The target, a DNA-binding protein from Paenibacillus: MLSRNELPNNLTAKNIHDFTNIKLRTVYDLMNKSPERGGIPDVFKIGKPLYAPRESFLRWWDEQQEVGRLHKTS

The starting binder, an antibody Fv: VH: QVQLQQSGPELVRPGASVKISCKASGYTFTDHIMNWVKQRPGQGLEWIGWIMPRYDVAKYNEKFKGKATLTVDKSSSTAFMQLSSLTSEDSAVYFCATRITADKEYWGQGTTVTVSS VL: DIVMTQAAFSNPVTLGTSASISCRSSKSLESLLFGDLLYWYLQRPGQSPQLLIYRASNRASGVPDRFSGSGSGTDFALRISRVEAEDVGVYYCGQSVELPLTFGTGTKLELK

The two are predicted to dock like this:
Amino acid sequence: MLSRNELPNNLTAKNIHDFTNIKLRTVYDLMNKSPERGGIPDVFKIGKPLYAPRESFLRWWDEQQEVGRLHKTS
Amino acid sequence: QVQLQQSGPELVRPGASVKISCKASGYTFTDHIMNWVKQRPGQGLEWIGWIMPRYDVAKYNEKFKGKATLTVDKSSSTAFMQLSSLTSEDSAVYFCATRITADKEYWGQGTTVTVSS
Amino acid sequence: DIVMTQAAFSNPVTLGTSASISCRSSKSLESLLFGDLLYWYLQRPGQSPQLLIYRASNRASGVPDRFSGSGSGTDFALRISRVEAEDVGVYYCGQSVELPLTFGTGTKLELK
Repeated sequence: MLSRNELPNNLTAKNIHDFTNIKLRTVYDLMNKSPERGGIPDVFKIGKPLYAPRESFLRWWDEQQEVGRLHKTS
Repeated sequence: QVQLQQSGPELVRPGASVKISCKASGYTFTDHIMNWVKQRPGQGLEWIGWIMPRYDVAKYNEKFKGKATLTVDKSSSTAFMQLSSLTSEDSAVYFCATRITADKEYWGQGTTVTVSS
Repeated sequence: DIVMTQAAFSNPVTLGTSASISCRSSKSLESLLFGDLLYWYLQRPGQSPQLLIYRASNRASGVPDRFSGSGSGTDFALRISRVEAEDVGVYYCGQSVELPLTFGTGTKLELK
């Protein structure tokens, strides 16, 4: 498992999948979801791939470990 | 070996303030959220809030906003909770707690605060 | 806030028999990423709470296999097979599906 300091400065969906074990499809959904609805913040696009800044992602990930604001549809 | 060592018991008067410490060892302090929990007999456990030490960012249970202030000192790996304007309702045991992994959670030994007139 | 409901006392049990403690939440504890965010803790007399079960059904590190968690959504249970003297204490359920984090009021396990 990569340590937090071994992550690239800007994470692709695959980087996030590999770090978290969250299914790749769900990672893409989280990268496209607004932060207000629990999505990964500060996602940007250069060309086709989506990126999340490492510190934005890690802060979001720490919150998910303590509280699961993302609910299944009811 | 992970350990959370809290400061000793406090006997204080109403209207005063108290600051409780929680010194962490055995893990990377800045990688994990520190929670604070209040326990009174008959009321069980109440979540006060948490602090993210890396970012020095806290979130509070609305019930404790204005009562509790959470801070950290990264250089000493120590989390702090200050309780202000103490009343008898603040008499309780206070715990710090951190989750290192989903299956490993550690709690301090508790700090008893007694507010007496 | 999500209200977590527990009975204050379990039925007293004989050593070596099983006990069951229930917990009900006022709102579903199901999450997208981690299943049911329901946690069980034991607080022995004079001690800090100890995590027993995370995410409804998973034993925490070092917890004996006689502890098991079950349930989903809003209804959960902790089962203790072959109760031992060291199991005496207060059991709390807690949720982490939304802030503020909330706990049940605790269920005291007593021996006959």

The Fv sits on a helical stretch of the target from Glu55 to Glu66, and on the loop that follows. Binder residues are marked HC (heavy chain) or LC (light chain) and numbered sequentially along each chain; unmarked residues are the target's. All structures and effects on binding here are computed, not measured.

## Variant 1: HC N35R

Where HC N35R is made, predicted affinity climbs. HC Asn35, in CDR-H1, hydrogen-bonds to Glu66; arginine forms a salt bridge instead, probably a better match for that carboxylate. Elsewhere, HC Trp50 and HC Lys59 settle against Leu70, although the lysine loses its salt bridge with Glu63. This variant becomes the current lead.

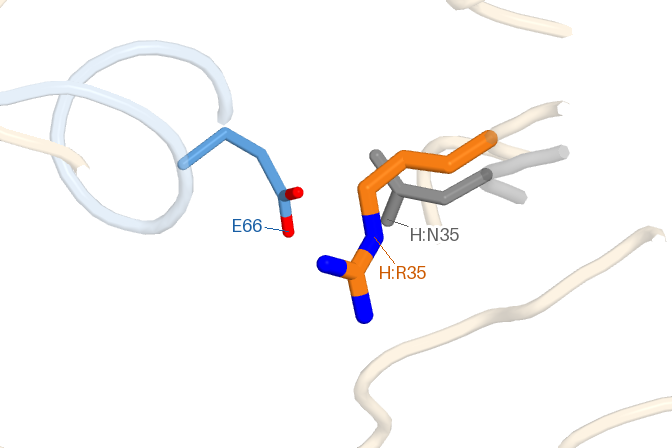
HC N35R beside Glu66, with the old side chain gray, the new one orange and target residues blue. Each close-up shows one of several predicted models, with close polar atoms joined by dashes; only those that persist from model to model count as bonds in the text.

## Variant 2: LC F34I

Compared with the current lead, LC F34I produces looser predicted binding. LC Phe34, in CDR-L1, rests against Trp61 and Gln64, whereas isoleucine makes no lasting contact. Both are hydrophobic, so the ring's reach and flat face probably matter. Phenylalanine stays.

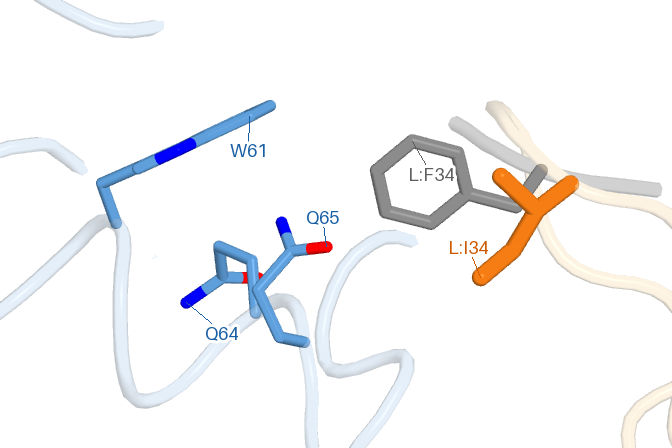
LC F34I with Trp61, Gln64 and Gln65.

## Variant 3: LC V97G

Once LC V97G is made, the modelled interaction is about as strong as before. LC Val97, in CDR-L3, shares a backbone hydrogen bond with Arg69, while glycine only grazes the target's loop. New bonds from CDR-L1 to His71 may compensate. The lead is unchanged.

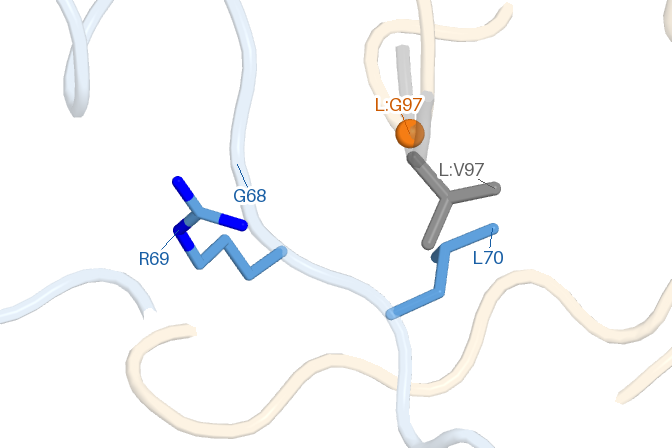
LC V97G with Gly68, Arg69 and Leu70.

## Variant 4: HC R99Y

The binder carrying HC R99Y shows a predicted loss of affinity. HC Arg99, in CDR-H3, hydrogen-bonds to the Gln65 backbone. Tyrosine instead bonds to and lies against Arg69, and the pose shifts, bringing HC Arg35 near that same positive residue. The original arginine may help hold the Fv in place, and it is kept.

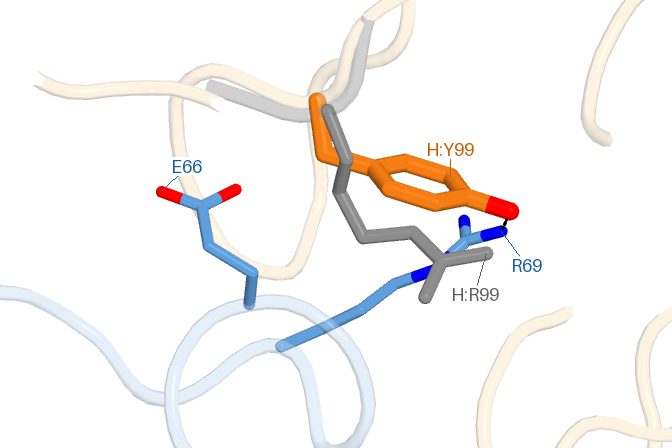
HC R99Y with Glu66 and Arg69, the old binder overlaid on the new pose.

## Variant 5: HC Y55W

With HC Y55W, predicted affinity rises. HC Tyr55, in CDR-H2, hydrogen-bonds to Glu55 and leans on Arg59. Tryptophan does both and also covers Leu58 and Asp62, suggesting that its larger ring fits more of the helix face. HC Asp31 also gains contact with Arg4. This variant becomes the current lead.

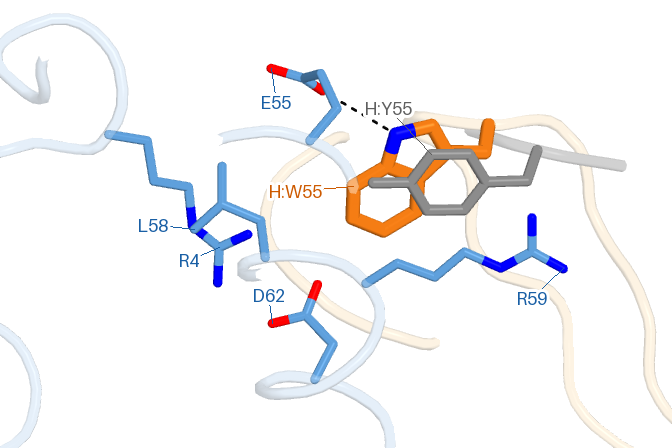
HC Y55W with Arg4, Glu55, Leu58, Arg59 and Asp62.

## Variant 6: HC R54Y + LC L101I

Together, HC R54Y + LC L101I produce much looser predicted binding. HC Arg54, in CDR-H2, forms a salt bridge with Glu55, despite lying near the target's own Arg54; tyrosine hardly reaches the target. In CDR-L3, isoleucine loses the contact LC Leu101 makes with Val67. This variant alone cannot apportion the blame, and neither change is kept.

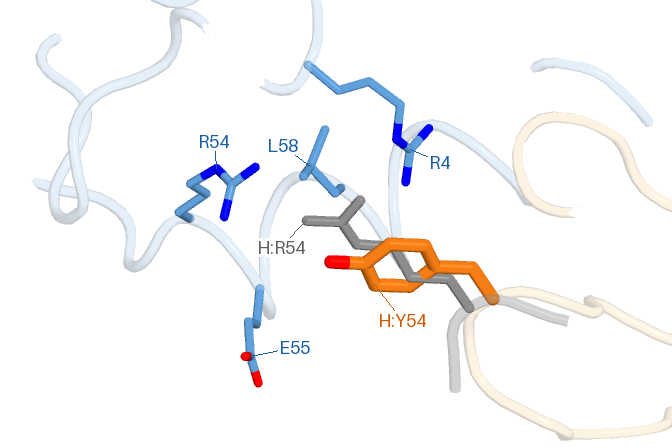
HC R54Y with the target's Arg4, Arg54, Glu55 and Leu58.

## Variant 7: HC R54Y

Once HC R54Y is made alone, the modelled interaction is again severely undermined. The salt bridge with Glu55 disappears, as does the neighboring hydrogen bond from HC Trp55. This change is thus enough for a large loss, and pairing with Glu55 appears to outweigh the nearby repulsion. Arginine stays.

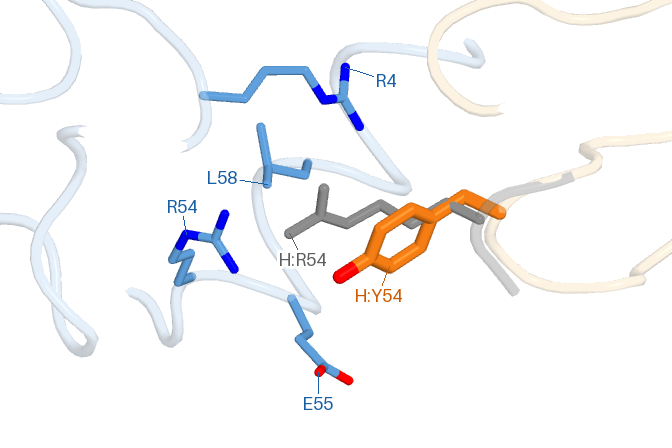
HC R54Y as a single change, with the target's Arg4, Arg54, Glu55 and Leu58.

## Variant 8: LC S96K + V97Q

Against the current lead, the binder carrying LC S96K + V97Q shows essentially no change in predicted affinity. Both CDR-L3 positions keep their backbone bonds, to Gly68 and Arg69 respectively. Lysine adds contact with Glu66 and glutamine hydrogen-bonds to His71, but LC Leu33 leaves Gln64. Neither change is carried forward.

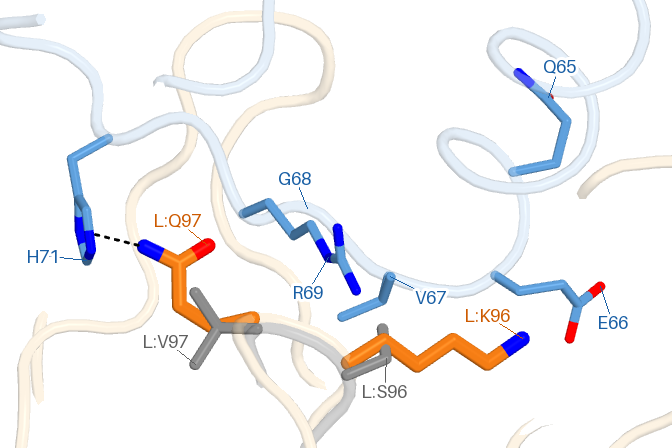
LC S96K + V97Q with the target's Gln65 to Arg69 and His71.

## Variant 9: LC S96G

Where LC S96G is made, predicted affinity is preserved. Glycine keeps the bond that LC Ser96 makes to Gly68, since it runs from backbone to backbone. The serine side chain seems to contribute little, and the lead stands.

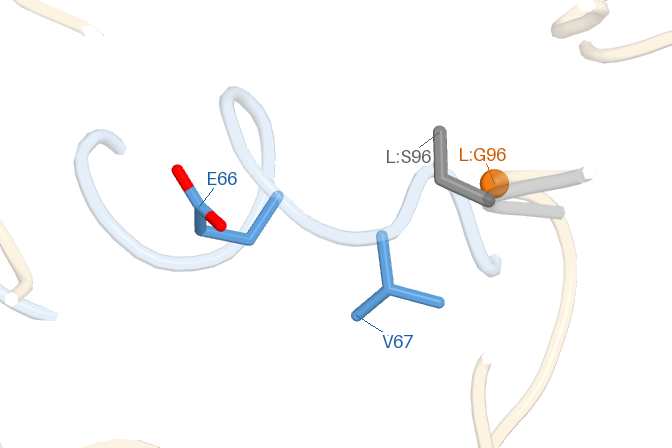
LC S96G with Glu66 and Val67.

## Variant 10: LC L32R + S96H

Relative to the current lead, LC L32R + S96H produces tighter predicted binding. LC Leu32, in CDR-L1, only brushes Lys33; arginine reaches Asp29 for a salt bridge, despite that lysine's like charge. LC His96 keeps the Gly68 bond and adds one to the Glu66 backbone, while LC Lys27 picks up Thr73. Either change could drive the gain, and both enter the new lead.

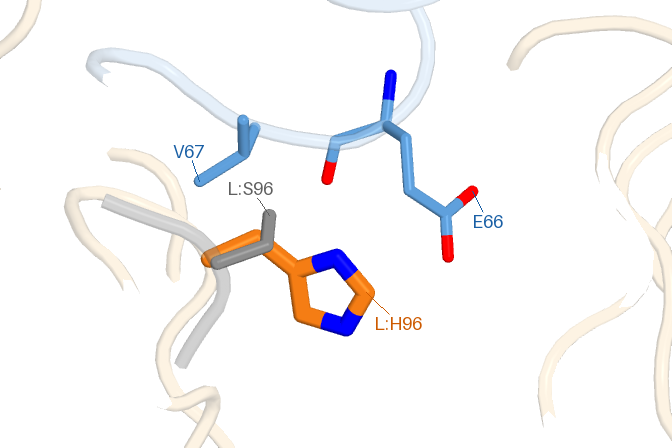
LC S96H with Glu66 and Val67.

## Variant 11: HC K59R + LC R55K

Once HC K59R + LC R55K is introduced, the modelled interaction weakens. In CDR-H2, arginine keeps HC Lys59's contact with Leu70 and adds a salt bridge to Glu63. In CDR-L2, lysine loses LC Arg55's faint contact with Gln65. Meanwhile, LC Arg32 parts from Asp29 and LC Leu33 from Ile22, which may outweigh the new bridge. The changes are not tested separately, and both are dropped.

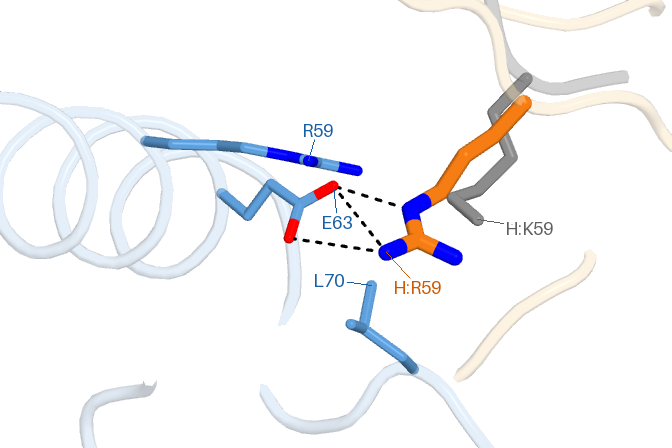
HC K59R with the target's Arg59, Glu63 and Leu70.

## Variant 12: LC K27Y

The binder carrying LC K27Y shows about the same predicted affinity as the current lead. LC Lys27, in CDR-L1, hydrogen-bonds to Thr73 but sits near the like-charged Arg69. Tyrosine simply rests on Thr73, giving up both the bonding and the repulsion, perhaps an even trade. Lysine stays.

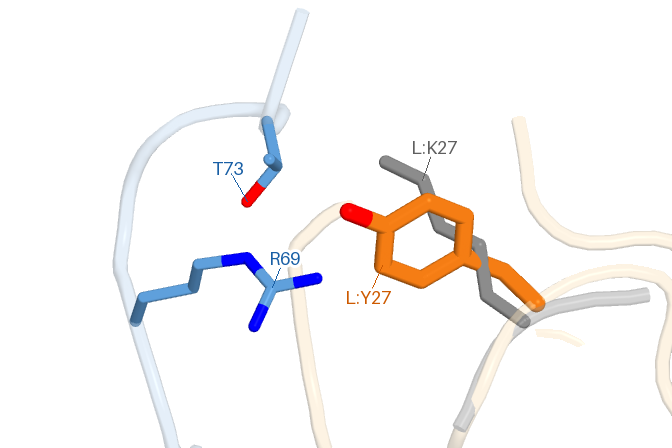
LC K27Y with Arg69 and Thr73.

## Variant 13: HC W55F + LC L33Y

Where HC W55F + LC L33Y is introduced, predicted affinity falls sharply. Phenylalanine still lies on the helix, but cannot hydrogen-bond to Glu55 and misses Asp62. In CDR-L1, tyrosine abandons LC Leu33's contacts with Ile22, Trp60 and Gln64 for Thr26 and Leu30, and LC Phe34 loses Trp61. Either disruption could be responsible, and the lead stands.

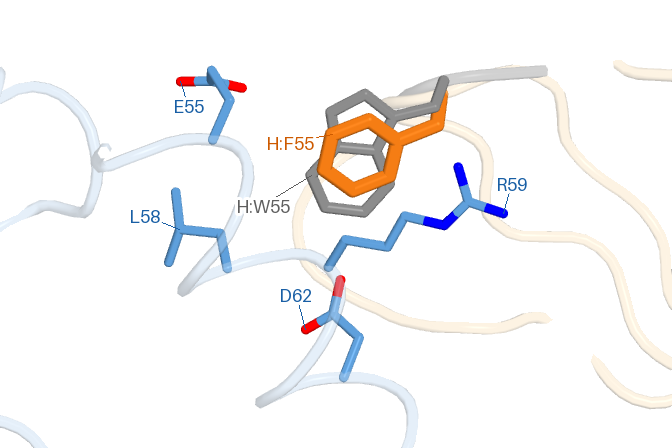
HC W55F with Glu55, Leu58, Arg59 and Asp62.

## Variant 14: LC V97Q

On the current lead, LC V97Q produces roughly equivalent predicted binding. Glutamine preserves valine's backbone bonds to Gly68 and Arg69 and also lies against Arg69. With glycine tolerated earlier, side-chain identity seems to matter little here. Valine is retained.

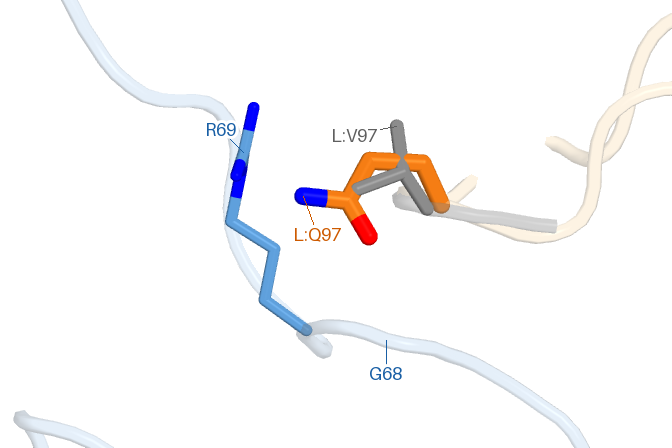
LC V97Q with Gly68 and Arg69.

## Variant 15: LC K27N

Once LC K27N is made, the modelled interaction holds about level. Asparagine loses lysine's bonds to Thr73 and makes no steady contact, but also removes the charge near Arg69. As with tyrosine, this suggests that lysine's net contribution is small. The lead is unchanged.

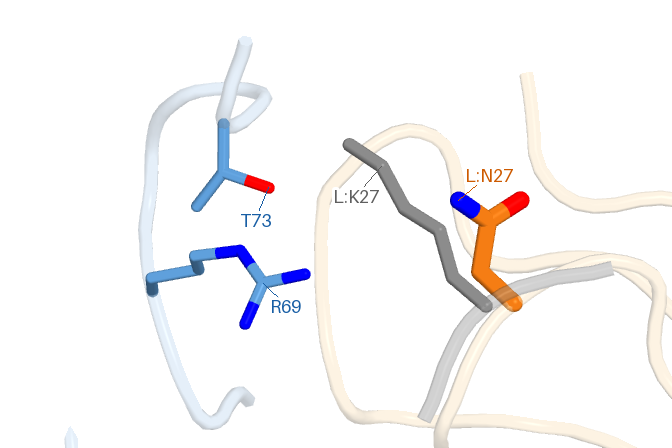
LC K27N with Arg69 and Thr73.

## Variant 16: HC W55N

The binder carrying HC W55N shows a large predicted loss of affinity. Asparagine only skims Arg59, giving up tryptophan's bond to Glu55 and its cover of Leu58 and Asp62. A small polar side chain apparently cannot span this surface, so tryptophan stays.

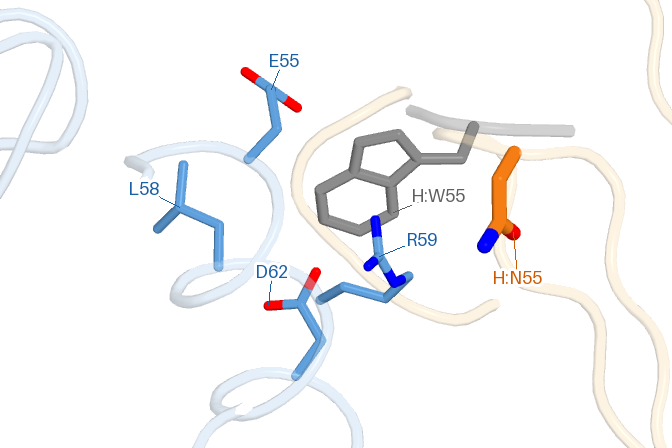
HC W55N with Glu55, Leu58, Arg59 and Asp62.

## What the target wants

The best design is variant 10, which carries HC N35R + Y55W and LC L32R + S96H. It is predicted to bind far better than the starting Fv, with a confidently modelled interface.

Its sequence: VH: QVQLQQSGPELVRPGASVKISCKASGYTFTDHIMRWVKQRPGQGLEWIGWIMPRWDVAKYNEKFKGKATLTVDKSSSTAFMQLSSLTSEDSAVYFCATRITADKEYWGQGTTVTVSS VL: DIVMTQAAFSNPVTLGTSASISCRSSKSLESRLFGDLLYWYLQRPGQSPQLLIYRASNRASGVPDRFSGSGSGTDFALRISRVEAEDVGVYYCGQHVELPLTFGTGTKLELK

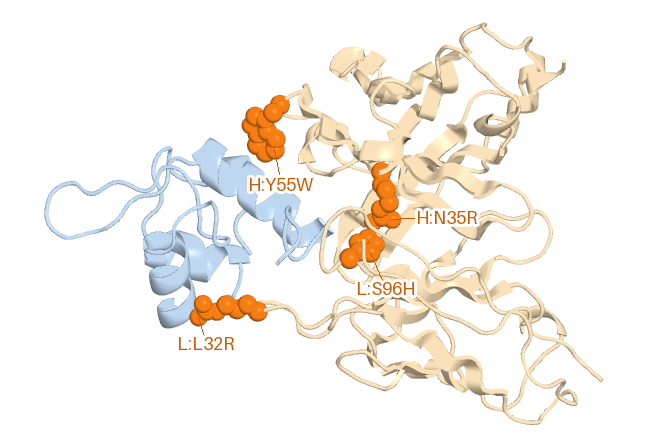
The final complex, with the target pale blue, the binder pale orange and side chains that differ from the start as orange spheres.

On the heavy chain, the predictions favor arginines facing the helix's acids, HC Arg35 for Glu66 and HC Arg54 for Glu55, with HC Arg99 holding the Gln65 backbone. At HC position 55 they favor a large aromatic that also donates a hydrogen bond, tryptophan over tyrosine.

On the light chain, they favor the ring of LC Phe34 against Trp61 and Gln64, and LC Arg32 and LC His96 as a pair. CDR-L3 binds Gly68 and Arg69 largely through its backbone, and LC positions 27 and 97 tolerate the replacements tried.

The predictions argue against tyrosine at HC 54 or HC 99, a small polar residue at HC 55, and isoleucine at LC 34. The pairs HC W55F + LC L33Y and HC K59R + LC R55K are also disfavored. The latter shows that a new salt bridge need not improve a design when contacts elsewhere are lost.